Biochemist: The target is a DUF2442 domain-containing protein from Actinomycetota.

Target sequence: MIGLTPDITAVNVVRHGVLDLTFANGVRGEVDILDRMHGPAFDGARTPEGFAQVKVDPETGTVVWPGGADLAPDTLYERVRTGVWPDTGVATGRAATS

Starting minibinder: QPFFFVKNINEIPYKNEKSREALVKFRKAYRKMEKVHNYLMYKLGFSDEEMEAMYSGNGEEAKKKISKEDREIFDELYKEMREAYIEFLEANQ

This is the structural model for those sequences.
């Protein structure tokens, strides 16, 4: 399937709030994502026990928690690759309705 | 159905378990669509106008820039995403 960034293929919890992510192109790194876990989809995932339940979803190529909360894979890729969270529309994309 | 983009997809409120389940379907489709959207815009250089045409079904010139197979993937993902969001709205009463 076409896509801007490679899929996430492995996830490990380093410590609470911190994931070690591996991408299909071999890019790998740690990312602290706790401050990005906003909204009711994350209600059970912010505890240490819930956070540890993270898995790769091979359908979307990103990480998912029980209850269906996830993170934008293009945003995670840029953060791991550059060490900086992107401020641009790359992570969210944009399309008009009409 | 017109396409729309959701700013913070995990922040969408829901009222019940049925609507939460529909949001899970929507979120999966949205993430797949987002990767394709970003590829078209940032790898292939589609303009905002070309993207709008793709979503509105008027994108004959833009669709010539990608394979038939990729056009079919785009159209199927968009349909899946729209249908899941309608399911959410119907369940979230």
């Amino acid at each position: 399937m076409i896509g801007l960034t490679p899929d996430i293929t492995a996830v490990n919890v380093v410590r609470h709030g911190v994931l070690d992510l591996t991408f299909a192109n071999g890019v790998r790194g740690e990312v602290d994502i706790l401050d990005r876990m906003h909204g009711p989809a994350f209600d059970g995932a912010r505890t240490p026990e819930g956070f540890a339940q993270v898995k790769v979803d091979p359908e979307t190529g990103t990480v998912v928690w029980p209850g269906g909360a996830d993170l934008a894979p293009d945003t995670l890729y840029e953060r791991v690759r550059t060490g900086v969270w992107p401020d641009t529309g790359v992570a969210t994309g944009r399309a008009a309705t009409s | 159905q017109p396409f729309f983009f959701v700013k913070n997809i995990n922040e969408i409120p829901y009222k019940n378990e049925k609507s939460r389940e529909a949001l899970v379907k929507f979120r999966k489709a949205y993430r797949k669509m987002e990767k394709v959207h970003n590829y078209l815009m940032y790898k292939l250089g589609f303009s905002d106008e070309e993207m709008e045409a793709m979503y509105s079904g008027n994108g004959e010139e833009a669709k010539k820039k990608i394979s038939k197979e990729d056009r079919e993937i785009f159209d199927e993902l968009y349909k899946e995403m729209r249908e899941a969001y309608i399911e959410f709205l119907e369940a979230n009463q």

Structural biologist: Every structure and binding effect we discuss is a computational prediction, not a measurement.

Biochemist: Briefly, what is predicted for R31L/E34T in the binder?

Structural biologist: It greatly impairs binding. Binder Arg31, in helix 1, lies against target Thr60 and Ala72 and forms a salt bridge with target Asp70, while binder Glu34 only grazes the surface. The mutant has no reliable placement. Leucine cannot make that bridge, a plausible cause, though both positions change together.

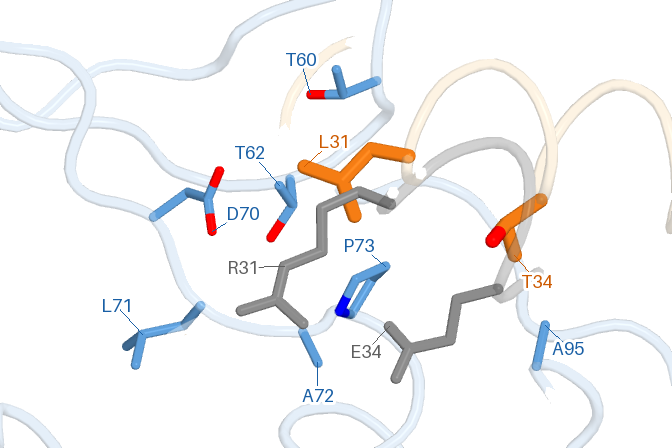
R31L/E34T near target Thr60, Asp70 and Ala72, with old side chains gray, new ones orange and target residues blue. These views use one predicted model apiece and draw its polar contacts as dashes; some don't hold up in repeat predictions, and the text doesn't count them.

Biochemist: Rate H37Y/N38D: is it expected to help, hurt or be neutral?

Structural biologist: It hurts the prediction badly. Binder Tyr37 gains packing against target Arg94, but Asp38 replaces a hydrogen bond to target Asp74 with a nearby like charge, which probably repels it. Several neighbouring contacts with target Leu4 also disappear.

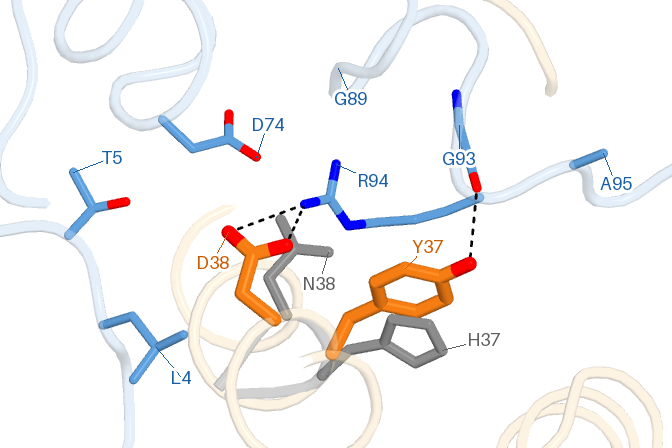
H37Y/N38D near target Leu4, Asp74 and Arg94.

Biochemist: Is I12F/L77N likely to strengthen binding?

Structural biologist: No, it probably weakens it. Binder Ile12, in a loop, brushes target Pro40, and Leu77, in helix 4, rests against target Met1. Neither replacement keeps a steady contact, and binder Lys35 loses its backbone hydrogen bond to target Leu4.

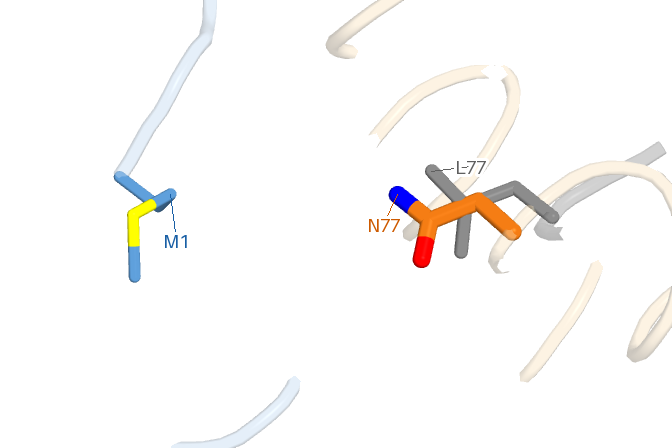
L77N beside target Met1.

Biochemist: Does the model say F3L/H37F favours or disfavours binding?

Structural biologist: It disfavours predicted binding. Binder position 3 has no lasting contact either way, and Phe37 loses histidine's light touch on target Arg94. Contacts shift elsewhere, including losses at target Leu4 and Thr60, but the mutated sites themselves explain little.

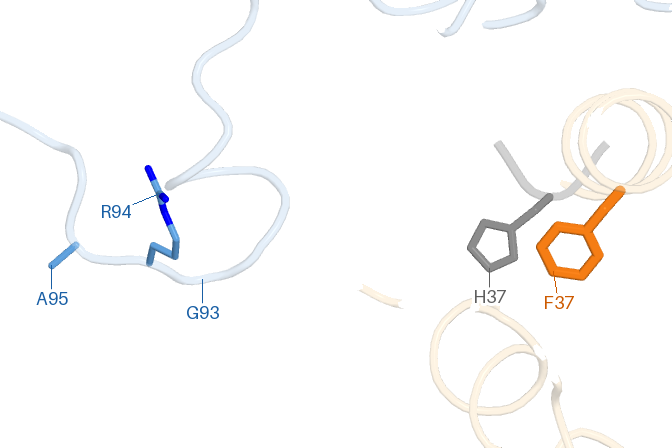
H37F near target Gly93, Arg94 and Ala95.

Biochemist: Does V24T/D70F hurt predicted binding?

Structural biologist: No, it is essentially unchanged in the model. Binder Thr24 sits more loosely against target Gly68 than valine does, and binder position 70 meets target Ile2 as either aspartate or phenylalanine. The starting sequence remains the best design so far.

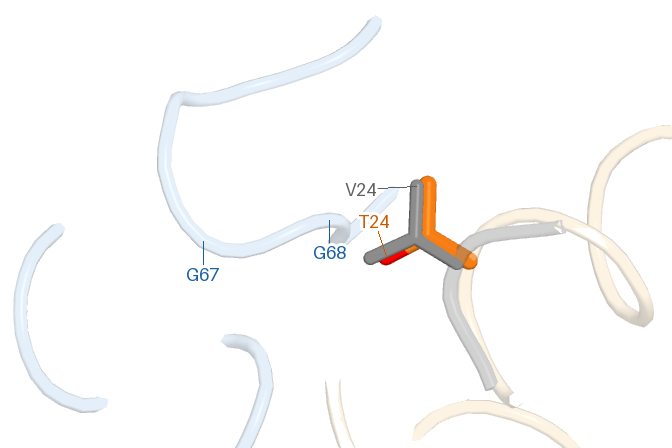
V24T beside target Gly67 and Gly68.

Biochemist: Is predicted binding preserved, improved or reduced following K28Y/E34I?

Structural biologist: Sharply reduced, with no dependable model of the complex. Binder Lys28 forms salt bridges with target Asp57 and Glu59. A bulky aromatic may fit that acidic patch poorly, but putting isoleucine in place of the binder's polar Glu34 could also contribute.

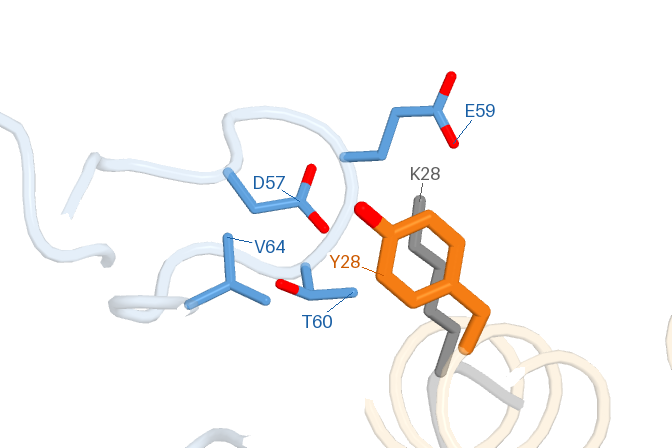
K28Y near target Asp57, Glu59 and Thr60.

Biochemist: Briefly, what is the forecast for K28R/K35H?

Structural biologist: It severely impairs binding. Binder Arg28 keeps lysine's salt bridges. His35 hydrogen-bonds to target Asp74, but gives up Lys35's salt bridge with target Asp7 and its bonds to the Leu4 and Thr60 backbones. That makes the shorter, mostly uncharged histidine the likelier culprit.

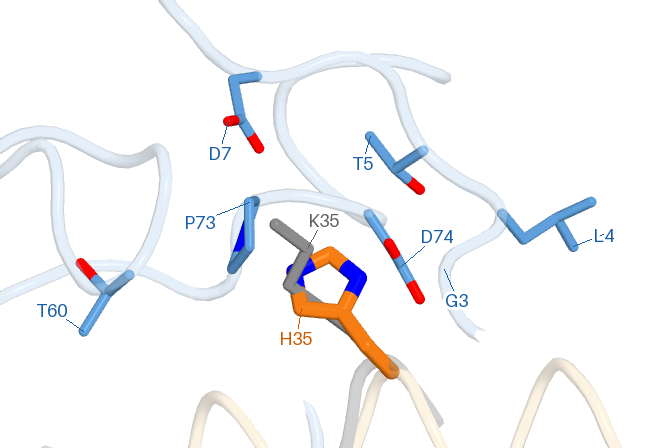
K35H near target Leu4, Asp7, Thr60 and Asp74.

Biochemist: How does N10E/Y42M rate in the predictions?

Structural biologist: It hurts greatly, leaving the binder's position uncertain. Binder Asn10 contacts target Ala41 and Phe42 and hydrogen-bonds to both the side chain and backbone of target Asp70, where glutamate could be repelled. The mutant also removes binder Tyr42's ring from target Leu4 and Val90.

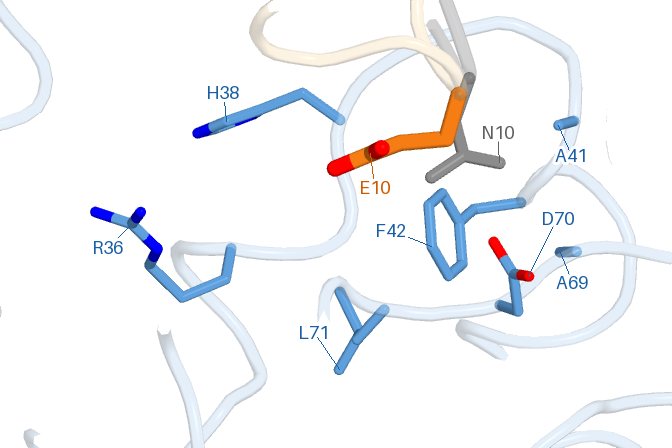
N10E near target Ala41, Phe42 and Asp70.

Biochemist: Is R27Q/N38H likely to strengthen binding?

Structural biologist: No, it probably weakens it a great deal. Binder Gln27 keeps the hydrogen bond to target Gly68's backbone, and His38 still bonds to target Asp74. However, position 38 no longer packs against target Leu4, and binder Glu34 ends up near target Asp74. Histidine may be too bulky here.

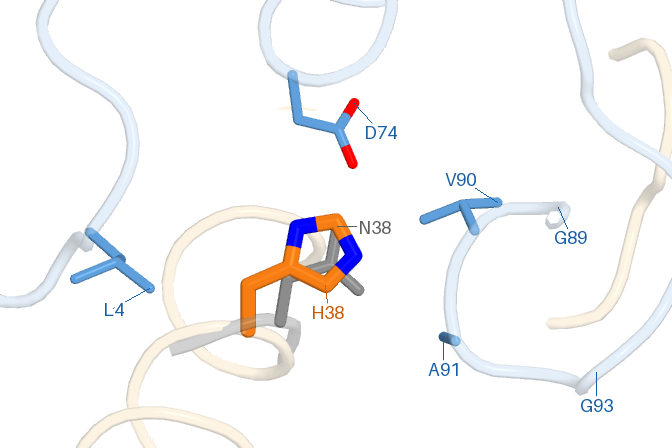
N38H near target Leu4 and Asp74.

Biochemist: Would you expect K35E/S56N to favour or disfavour binding?

Structural biologist: It strongly disfavours predicted binding, and no convincing complex emerges. Binder Ser56 has no steady target contact to lose, so I suspect the charge reversal, which swaps target Asp7's salt-bridge partner for another acid.

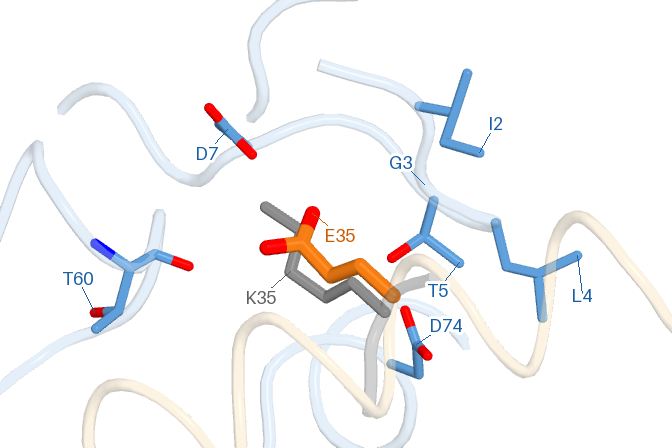
K35E overlaid on the earlier design's pose, near target Leu4, Asp7 and Thr60.

Biochemist: Is K28Q/K35R expected to hurt binding?

Structural biologist: No, the prediction is that it helps. Binder Gln28 trades its salt bridges for a hydrogen bond to target Asp57. Arg35 keeps the bridge to target Asp7 and bonds to the backbones of target Thr5, Pro6 and Thr60. Its broad guanidinium group seems well suited to those oxygens, although neither mutation is tested alone. This becomes the best design so far.

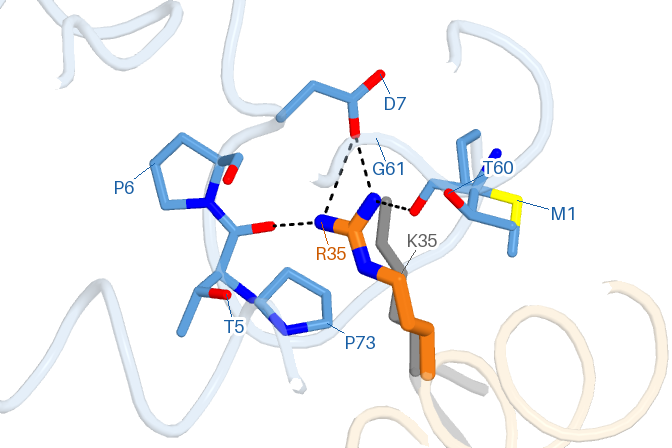
K35R near target Thr5, Pro6, Asp7 and Thr60.

Biochemist: From there, does Q28K/K43E preserve, improve or reduce modelled binding?

Structural biologist: It reduces it. Binder Lys28 recovers its salt bridges with target Asp57 and Glu59, while position 43 only skims target Leu4 either way. The contacts don't explain the decline, though adding an acid near an acidic target may count against it.

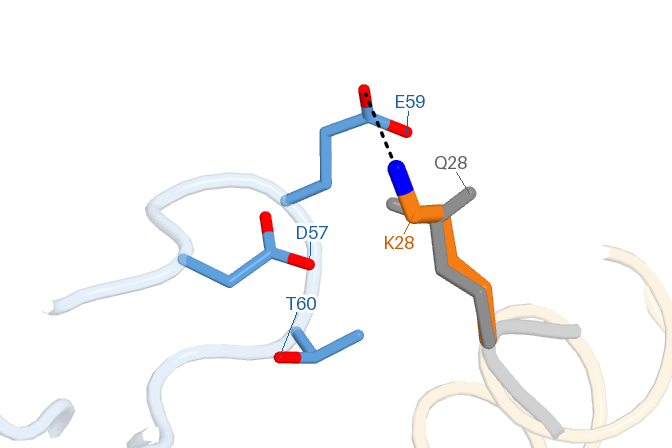
Q28K near target Asp57, Glu59 and Thr60.

Biochemist: Briefly, R27Q/L77R and predicted binding?

Structural biologist: It improves it. Binder Gln27 gives up the hydrogen bond to target Gly68, and Arg77 just reaches target Met1 and Ile2, where leucine by now has no steady contact. Binder Glu34 gains a hydrogen bond to target Thr97, but other packing is lost, so the reason is unclear. Both mutations join the best design so far. Since R27Q appears here too, its earlier partner N38H looks more suspect.

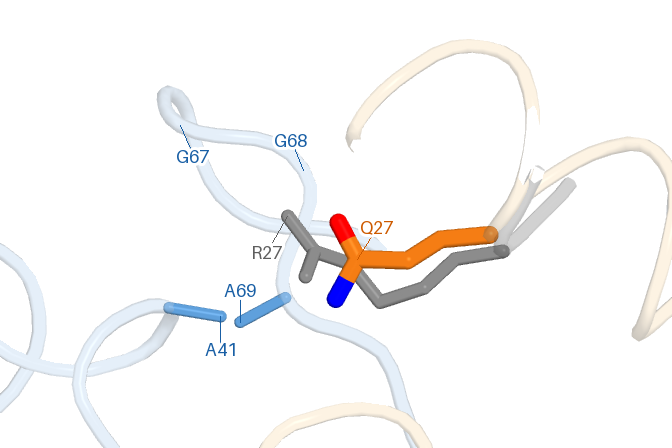
R27Q near target Ala41, Gly67 and Gly68.

Biochemist: Rate N38Y/R77G: helpful, harmful or neutral in the model?

Structural biologist: Very harmful, and the binder docks differently. Its Tyr38 leaves target Leu4 and hydrogen-bonds to target Glu78 instead of Asp74. The ring may not fit asparagine's place. Binder Gly77 loses its light contacts and could also loosen helix 4.

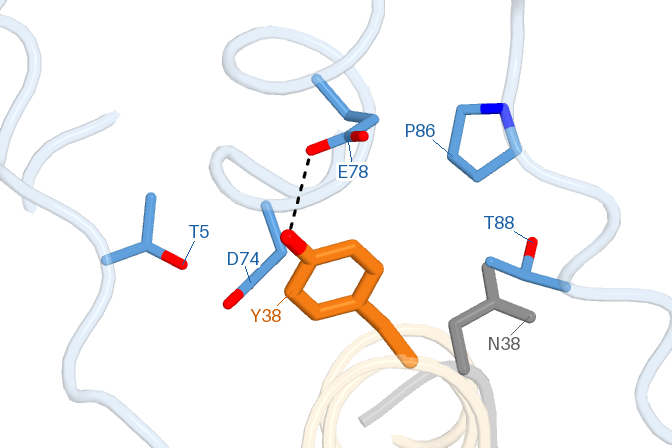
N38Y near target Asp74, Glu78 and Pro86, with the old binder overlaid on the new pose.

Biochemist: Is E11N/R31Y likely to strengthen binding?

Structural biologist: No, it probably weakens it drastically, as no trustworthy arrangement is found. Binder Glu11 normally lies against target His38 and Gly39, so its replacement may matter. Tyrosine at 31, like leucine, cannot supply the charge that pairs with target Asp70.

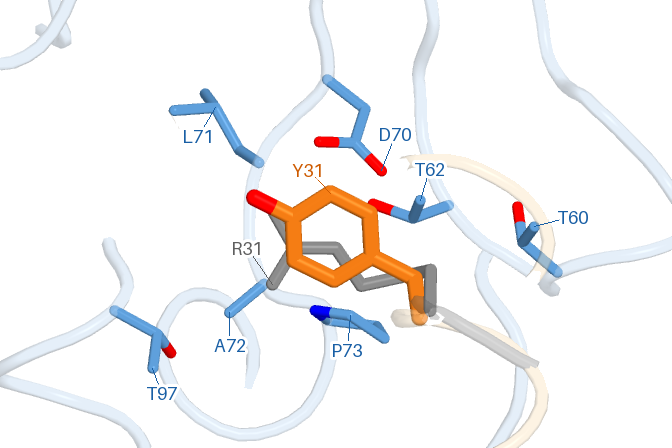
R31Y overlaid on the earlier design's pose, near target Thr60, Asp70 and Ala72.

Biochemist: Comment on whether I12L/R31M favours or disfavours predicted binding.

Structural biologist: It heavily disfavours it in the model, again without a settled complex. Binder Ile12 is only lightly engaged with target Pro40. Methionine is long and flexible like Arg31 but uncharged, which suggests packing alone is insufficient beside target Asp70.

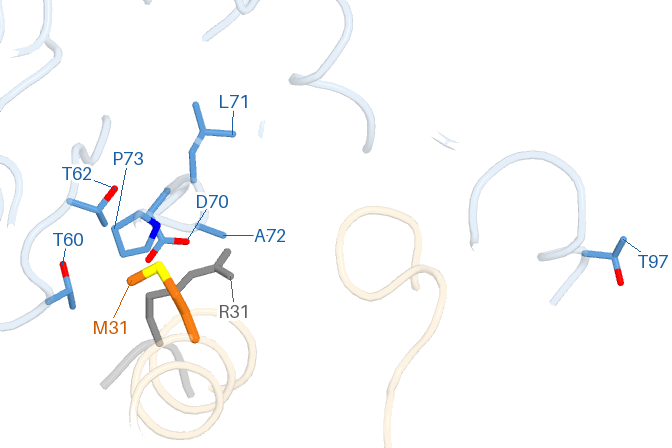
R31M near target Thr60, Asp70, Ala72 and Pro73.

Biochemist: Does Y14L/Y42F hurt the computed binding?

Structural biologist: Yes, it is predicted to hurt. Binder Phe42 keeps tyrosine's packing against target Leu4 and Val90, but Leu14 loses contact with target Pro40. Aromatic rings stack well on proline, so that seems the likelier cost. Binder Glu34's bond to target Thr97 also goes.

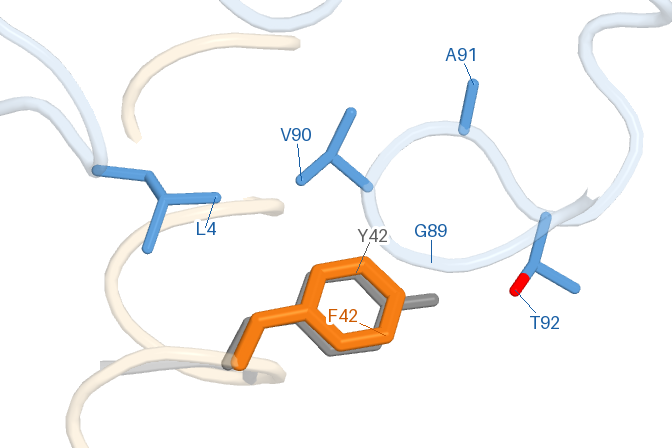
Y42F near target Leu4 and Val90.

Biochemist: Following F4P/Q27I, is predicted binding preserved, improved or reduced?

Structural biologist: Improved, and both mutations are kept. Binder Ile27 packs against target Asp70, which glutamine only grazes. Pro4 makes no steady contact, but nearby binder Phe5 gains packing against target Ala95 and Thr97, and binder Lys7 forms a backbone hydrogen bond with target Ser98. Proline may stiffen that loop, though the credit cannot be divided.

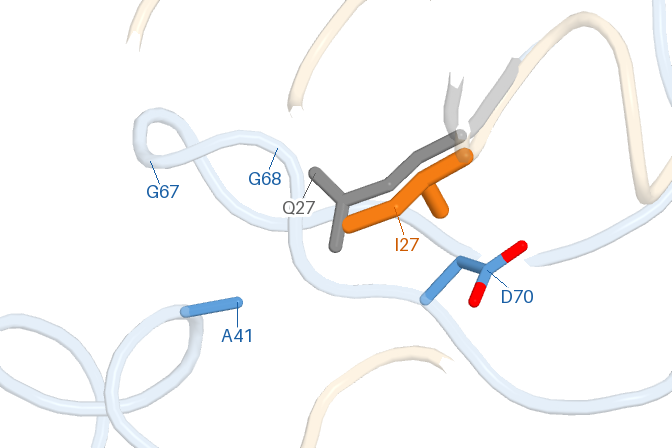
Q27I near target Ala41, Gly68 and Asp70.

Biochemist: Which design is best overall?

Structural biologist: That one, carrying F4P, R27I, K28Q, K35R and L77R relative to the start. Its predicted binding is far better, and its interface is modelled with confidence.

Its sequence: QPFPFVKNINEIPYKNEKSREALVKFIQAYRKMERVHNYLMYKLGFSDEEMEAMYSGNGEEAKKKISKEDREIFDERYKEMREAYIEFLEANQ

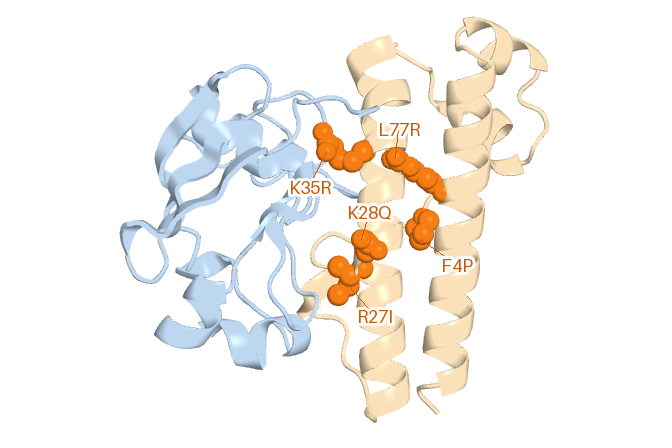
The final complex, with the target pale blue, the binder pale orange and side chains that differ from the start as orange spheres.

Biochemist: What does this target want from a binder?

Structural biologist: Mutations come in pairs here, so single-site preferences are inferences. The predictions favour a helix that meets the target's acids with positive charges and hydrogen-bond donors. That means binder Arg31 against target Asp70, Arg35 between target Asp7, Asp74 and nearby backbone oxygens, and a compact, neutral Asn38 by target Leu4 and Asp74. Binder Lys32 pairs with target Glu59, while neutral Gln28 suffices beside target Asp57.

Around that core, they favour binder Asn10 bonding to target Asp70, Ile27 packing on the same residue, and aromatic rings at 14 against target Pro40, at 39 against target Ile2 and at 42 against target Leu4. The binder's N-terminal loop adds contacts with the target's tail.

The predictions argue against uncharged replacements for binder Arg31, acids at 10, 35 or 38, histidine at 35, and bulky rings at 28 or 38.